Nanobody variants against a MobA-like NTP transferase domain

How can a binder cover exposed hydrophobic side chains when acidic ones lie right beside them? That is the problem posed by this site on the MobA-like NTP transferase domain-containing protein from Methanothermobacter, where tryptophan, methionine, proline and leucine sit among aspartate and glutamate residues.

Target sequence: MGNMISAVVAAAGRGSRMMRDMAELGLEPVHKLLLPLNGVTVIEATVKAVLSAGVDECIVVTGHRAGEVEEALSGMDVRVVRNDPVDVPLSASLLRGVRAAGGDIILCAAGDQPAVSPATLRRIAEHADGSTVSILARGESGWLDNARGIGMPLAAGADLLRDYLPLGDGNINPLLWMMLEDGVRLYGVEASRPIELVNINHYSDYLRIRDHFLRTNADGN

Starting nanobody: EVQLVESGGGLVQPGGSLTLSCAASGFTSSPKFMAWYRQAPGKKRELVAGVFLDGYIHYMDSVKGRFTISRDNAKNSVYLQMNSLRAEDTAVYYCAARAKVSSRRRRTYWGQGTLVTVSS

Predicted starting complex, target first:
Amino acid sequence: MGNMISAVVAAAGRGSRMMRDMAELGLEPVHKLLLPLNGVTVIEATVKAVLSAGVDECIVVTGHRAGEVEEALSGMDVRVVRNDPVDVPLSASLLRGVRAAGGDIILCAAGDQPAVSPATLRRIAEHADGSTVSILARGESGWLDNARGIGMPLAAGADLLRDYLPLGDGNINPLLWMMLEDGVRLYGVEASRPIELVNINHYSDYLRIRDHFLRTNADGN
Amino acid sequence: EVQLVESGGGLVQPGGSLTLSCAASGFTSSPKFMAWYRQAPGKKRELVAGVFLDGYIHYMDSVKGRFTISRDNAKNSVYLQMNSLRAEDTAVYYCAARAKVSSRRRRTYWGQGTLVTVSS
Repeated sequence: MGNMISAVVAAAGRGSRMMRDMAELGLEPVHKLLLPLNGVTVIEATVKAVLSAGVDECIVVTGHRAGEVEEALSGMDVRVVRNDPVDVPLSASLLRGVRAAGGDIILCAAGDQPAVSPATLRRIAEHADGSTVSILARGESGWLDNARGIGMPLAAGADLLRDYLPLGDGNINPLLWMMLEDGVRLYGVEASRPIELVNINHYSDYLRIRDHFLRTNADGN
Repeated sequence: EVQLVESGGGLVQPGGSLTLSCAASGFTSSPKFMAWYRQAPGKKRELVAGVFLDGYIHYMDSVKGRFTISRDNAKNSVYLQMNSLRAEDTAVYYCAARAKVSSRRRRTYWGQGTLVTVSS
């Protein structure tokens, strides 16, 4: 029997950098999670990849522009949890999702990482347990002795996340350093493709991801 | 038995400076992590800056370049030098220290908080 795996997708942020970029380019500003990726939105593409990783449940935590994000997810096999108040740090948003989750292992993903493949997400979840955080590597893979430059996606035991997320802010990286100091192990899963390492914060990030989705669909990959 | 005592809060004008101090006592060994958190009205408590025993330092993005955290391991004290203060820095600031309770358990200890008000 494998552990029950719950996914928690963080979709509560303002997306202010993207909206500012678009306004400066003379484009109608759109929340980054609602930008189109070849027939779907960024958030839909992310959640589809998470669901295809074989998780037992998927919780999406919404906040800013919650109604629009939830509408984009309509009909998908997810449970939505809204932040109230909406303007909370990322760690608090993730904690709300973890507290709603029933799984022994939590796969945490950012709503703006649609290029992370289901296979990569599955490998991340497979390496997690109650004393091991498994994370997408941004340098060396395998067992890590530092937390330089890493964040989401990651998987960890639910109890571990409940203990550490209350100590965080808008960046989960210091929590990974605390975990290392406390004797928790970190395992880095190698990305299958470099595009998996791209978050969508600026319009240029979106264009890179969009081009990947258009090319992949055109090639039949 | 473990105590964290903050000092240095107060009222300051925008652009001004304050130094927060925290004296920790009752620890059997130096805490591996010491930090300053803050809580503004209506917001969740958030990590402002932290310093690990090995010297690694974290700052929240909005305070980078303006705030400096340091620790004195001999005194088990942690300091936060706050420069170029802004209205949005107004909050109750809490000292925190993370240390062993037993061979397998660690605990975060909190001070009572010190108020910083940035207002003209």

The target's N173, P174, W177, M178, E181 and D182 are helical, while L167, G168, D169 and N171 lie in a loop. Numbering runs sequentially along each chain, without an antibody scheme. All structures and effects on binding here are a prediction model's presumably reasonable guesses, not measurements. Each trial mutates the baseline, the best nanobody so far, and a mutation is carried forward only where stated.

Trial 1. The binder's H58, in CDR2, hydrogen-bonds to target D169 and rests against P174. What does H58V do?

Prediction: It ranks far worse, and the model cannot place the nanobody reliably. Valine probably fails because it is short and cannot supply the hydrogen bond.

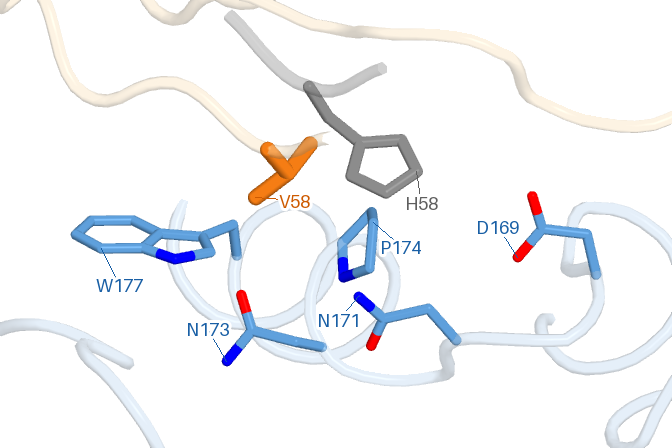
H58V near target D169, N171, N173, P174 and W177, with the old side chain gray, the new one orange and target residues blue. The close-ups each come from a single predicted structure, whose polar contacts are dashed; the description keeps to bonds found in a majority of the models.

Trial 2. How does H58Y fare, putting a different ring beside target D169 and P174?

Prediction: The variant is inferior by the score, and its docking is uncertain. Tyrosine costs less than valine, perhaps because it keeps a ring, but its hydroxyl may reach too far to replace histidine's bond.

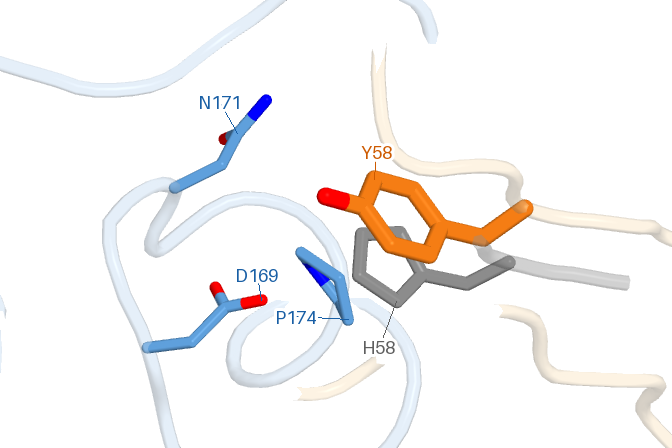
H58Y with target D169, N171 and P174.

Trial 3. In CDR1, K32 only grazes target E181. What follows from K32N?

Prediction: The mutation is predicted to be tolerated, with no clear gain. Asparagine touches and hydrogen-bonds to E181, and binder R98 meets target M178, yet these additions leave the ranking about level.

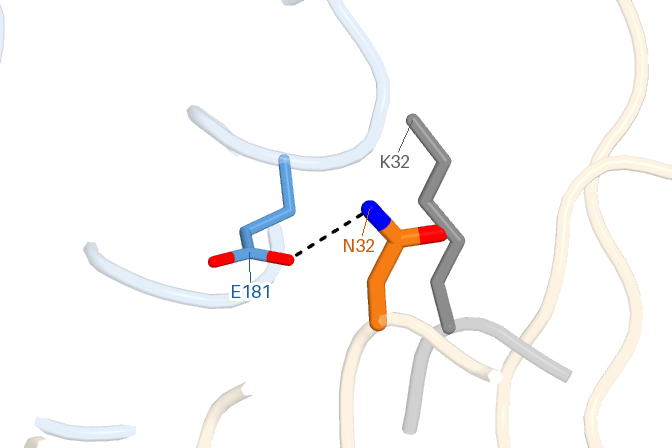
K32N beside target E181.

Trial 4. R98, in CDR3, forms a salt bridge with target D182. What happens with R98K?

Prediction: This nanobody is far less likely to bind, by the model, and no dependable complex emerges. Lysine keeps the charge, so arginine's reach or its flat guanidinium group seems to matter.

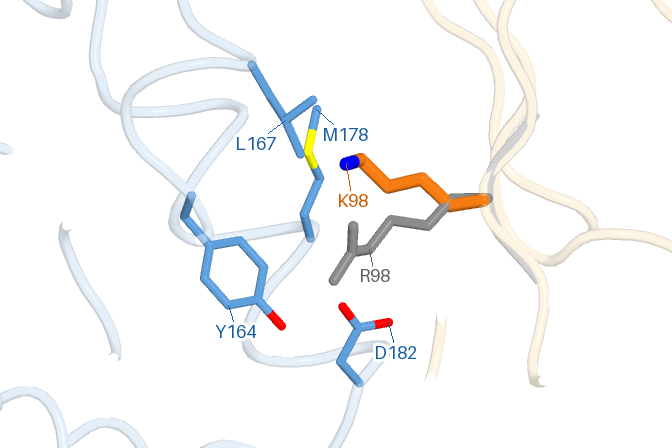
R98K laid onto the baseline's pose, with target Y164, L167, M178 and D182.

Trial 5. Another CDR3 arginine, R106, lies against target D182 and pairs with its charge. What does R106K do?

Prediction: It ranks about the same. Lysine stays against D182 and hydrogen-bonds to its backbone, while framework K43 loses a salt bridge to target D87. Neither that bridge nor R106's appears essential.

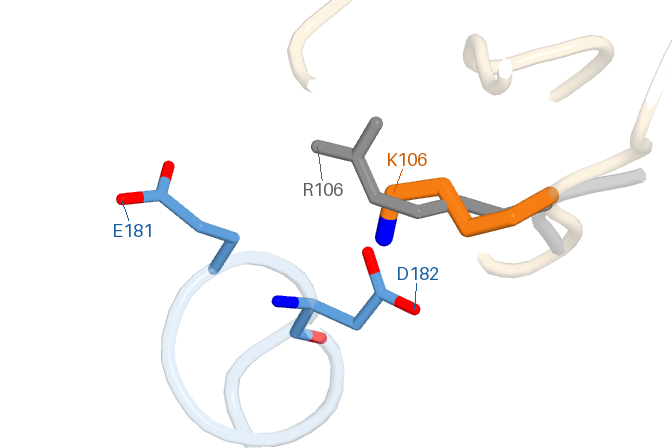
R106K with target E181 and D182.

Trial 6. What if R98G removes the side chain linking binder position 98 to target D182?

Prediction: The mutation is predicted to impair binding severely, leaving no trustworthy placement. Together with the lysine result, this suggests a specific need for arginine.

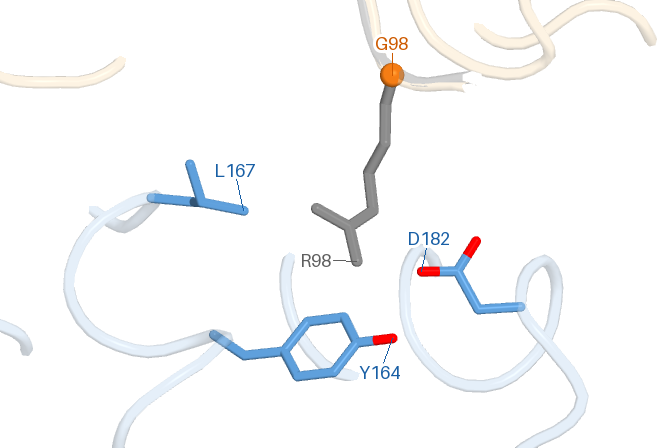
R98G laid onto the baseline's pose, with target Y164, L167 and D182.

Trial 7. F52, in CDR2, nestles against target W177, M178 and E181. How does F52H compare?

Prediction: It is far inferior by the score, and the binding geometry is unresolved. A smaller, more polar ring probably covers the tryptophan and methionine poorly.

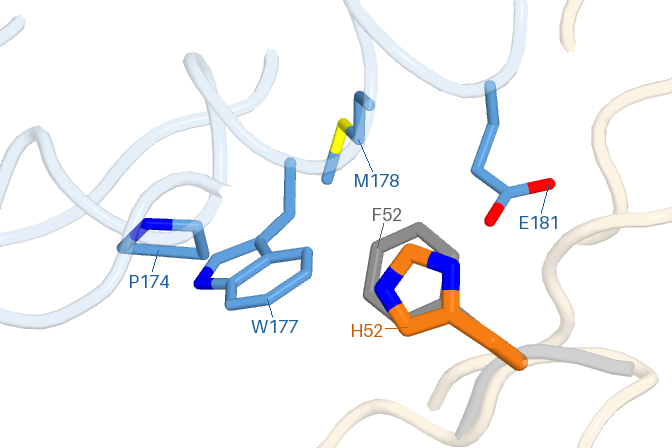
F52H laid onto the baseline's pose, with target P174, W177, M178 and E181.

Trial 8. R106F replaces a binder arginine paired with target D182 by an uncharged ring. What results?

Prediction: The ranking is essentially unchanged. Phenylalanine touches D182 without a salt bridge, suggesting that charge is dispensable at this position.

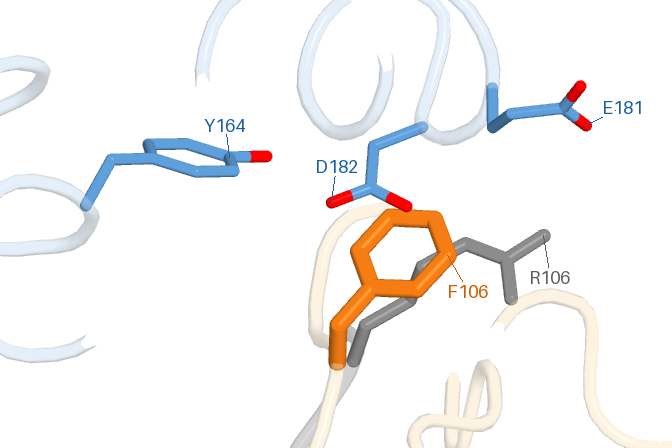
R106F with target Y164, E181 and D182.

Trial 9. Y56, in CDR2, hydrogen-bonds to target N173 and W177 and leans on the latter. What is the effect of Y56D?

Prediction: It is predicted to be highly damaging, and the model settles on no convincing arrangement. Aspartate likely gives up the aromatic packing while bringing negative charge to an acidic site.

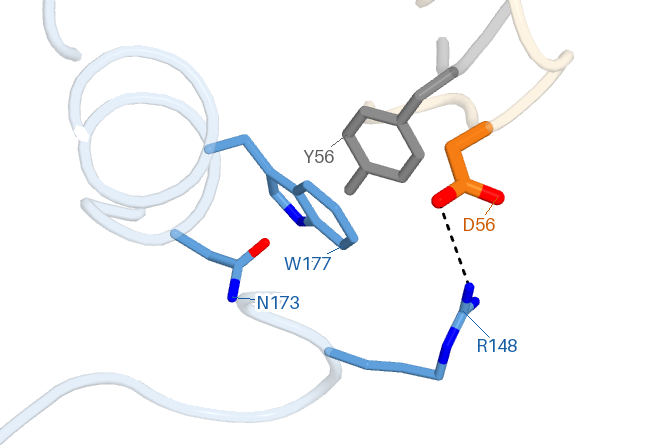
Y56D with target R148, N173 and W177.

Trial 10. F33, in CDR1, sits against target M178. Where does F33L rank?

Prediction: It ranks worse, with the nanobody's position in doubt. Leucine is still hydrophobic, but may fit the methionine less well than a flat phenyl ring does.

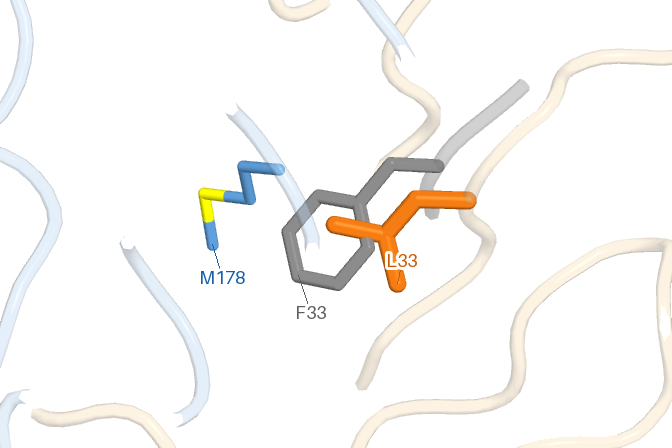
F33L beside target M178.

Trial 11. What happens when K32E reverses the charge of the binder lysine that brushes target E181?

Prediction: Binding becomes much less likely, by the model, which offers no reliable complex. Since neutral asparagine is tolerated, repulsion from target E181 and D182 is a likelier cause than the loss of lysine.

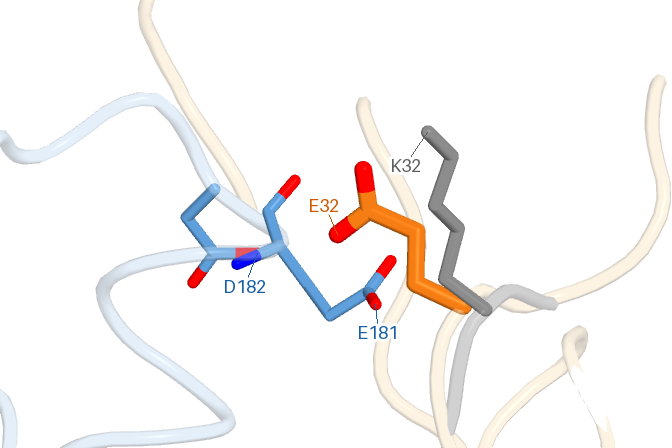
K32E laid onto the baseline's pose, with target E181 and D182.

Trial 12. R106V exchanges the binder's long side chain, salt-bridged to target D182, for a short, branched one. How does it fare?

Prediction: It ranks better and becomes the baseline. Valine still touches D182, and framework L47 gains a backbone-to-backbone hydrogen bond with target G168. Lysine and phenylalanine bring no such improvement, so a compact residue may let the nanobody seat more comfortably.

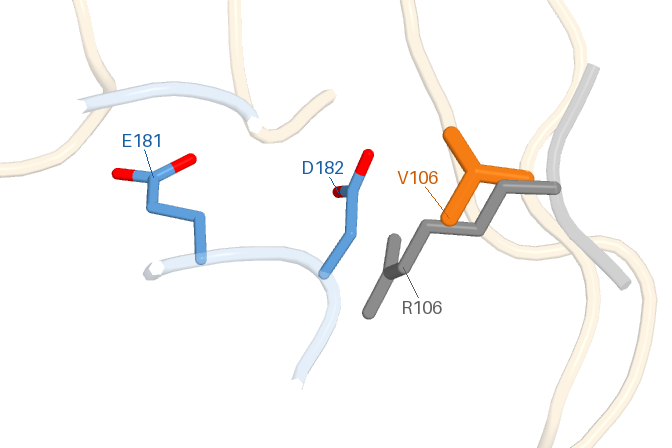
R106V with target E181 and D182.

Trial 13. D54, in CDR2, lies close to target E181, which is also acidic. What does D54S do?

Prediction: The mutation is predicted to improve binding and joins R106V in the baseline. Serine makes only glancing contact with E181, so the benefit probably comes from relieving repulsion.

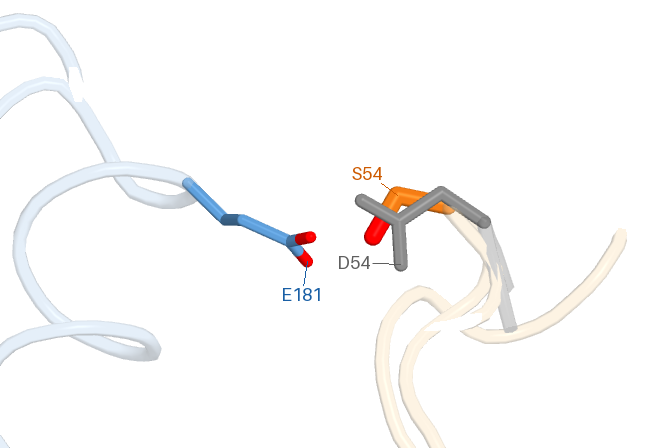
D54S beside target E181.

Trial 14. L53, in CDR2, has no lasting contact with the target. What comes of L53G?

Prediction: The variant is superior by the score and becomes the baseline. The glycine backbone hydrogen-bonds to target E181, while framework L47 and M60 gain packing against target G168 and D169, respectively. Binder K32 loses a hydrogen bond to E181's backbone. Glycine's flexibility may let the loop turn its backbone toward the helix.

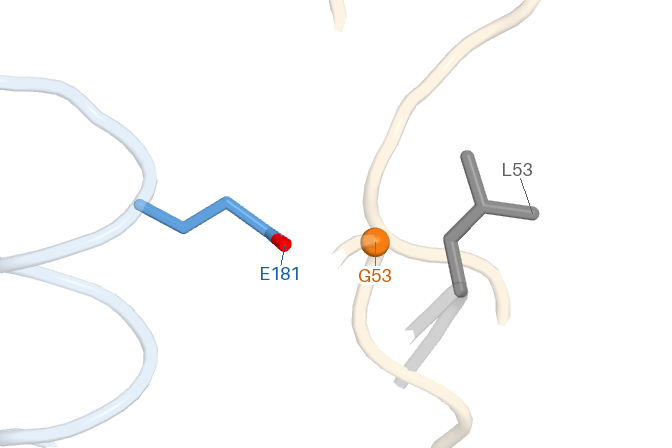
L53G beside target E181.

Trial 15. What if F33W enlarges the binder ring that rests on target M178?

Prediction: It ranks worse than the baseline. Tryptophan touches target L167, M178 and E181 and hydrogen-bonds to D182. Elsewhere, binder L47 reaches target M178, binder S54 hydrogen-bonds to target E181, and binder R98 forms a salt bridge with target D163. These gains do not explain the decline, though with leucine also inferior, phenylalanine's size and shape may suit this spot best.

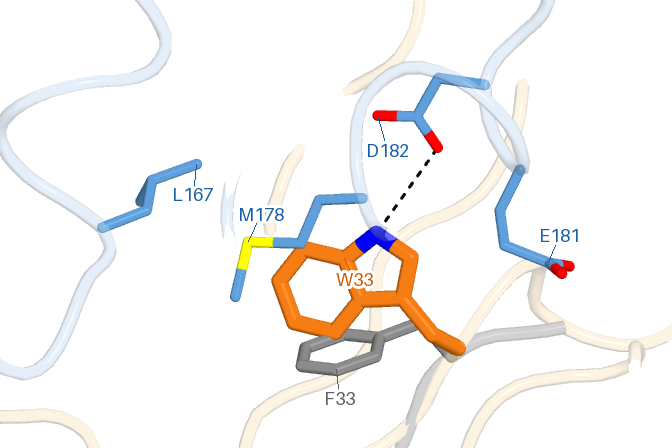
F33W with target L167, M178, E181 and D182.

Trial 16. F52N puts a small amide where the binder's ring meets target W177, M178 and E181. What is the result?

Prediction: The mutation is predicted to be very damaging. Asparagine touches and hydrogen-bonds to E181 but no longer reaches W177 or M178. The backbone bonds from binder L47 to target G168 and from binder G53 to target E181 also disappear. As with histidine, a polar group seems a poor substitute for hydrophobic cover.

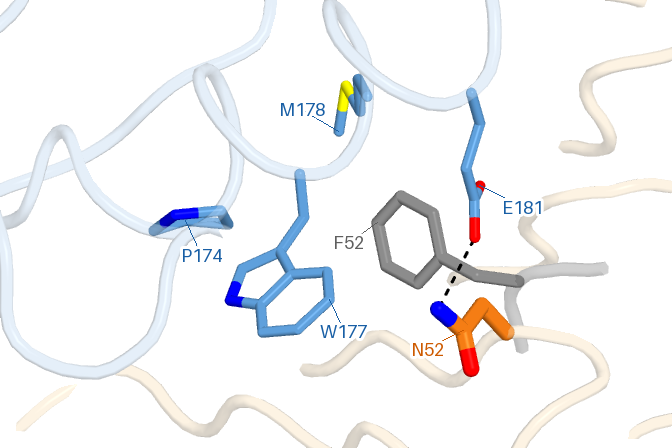
F52N with target P174, W177, M178 and E181.

The best design overall carries R106V, D54S and L53G. It ranks far better than the start, and the model is confident of its interface.

Final sequence: EVQLVESGGGLVQPGGSLTLSCAASGFTSSPKFMAWYRQAPGKKRELVAGVFGSGYIHYMDSVKGRFTISRDNAKNSVYLQMNSLRAEDTAVYYCAARAKVSSRRVRTYWGQGTLVTVSS

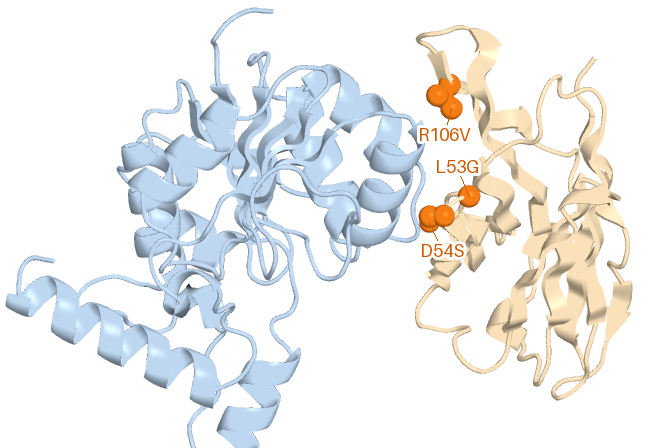
The final complex, with the target pale blue, the binder pale orange and the side chains that differ from the start as orange spheres.

What does this target want from a binder? The predictions favor an aromatic core against the target's helix: binder F52 over W177 and M178, F33 on M178, and Y56 on W177. Beside that core they favor specific polar partners, histidine at binder position 58 for target D169 and arginine at 98 for target D182. Framework Y37, L47 and M60 meet the target's loop in the model, though no trial varies them.

At the edges, the predictions favor small binder residues: glycine at 53, whose backbone bonds to target E181, neutral serine at 54, and valine at 106, where charge appears unnecessary. Position 32 accepts lysine or asparagine. The predictions argue against acidic residues at 32, 54 and 56, polar replacements at 52, and leucine or tryptophan at 33. They also caution against judging a mutation by chemical similarity or added contacts, since R98K keeps its charge and F33W touches more of the target, yet both rank worse.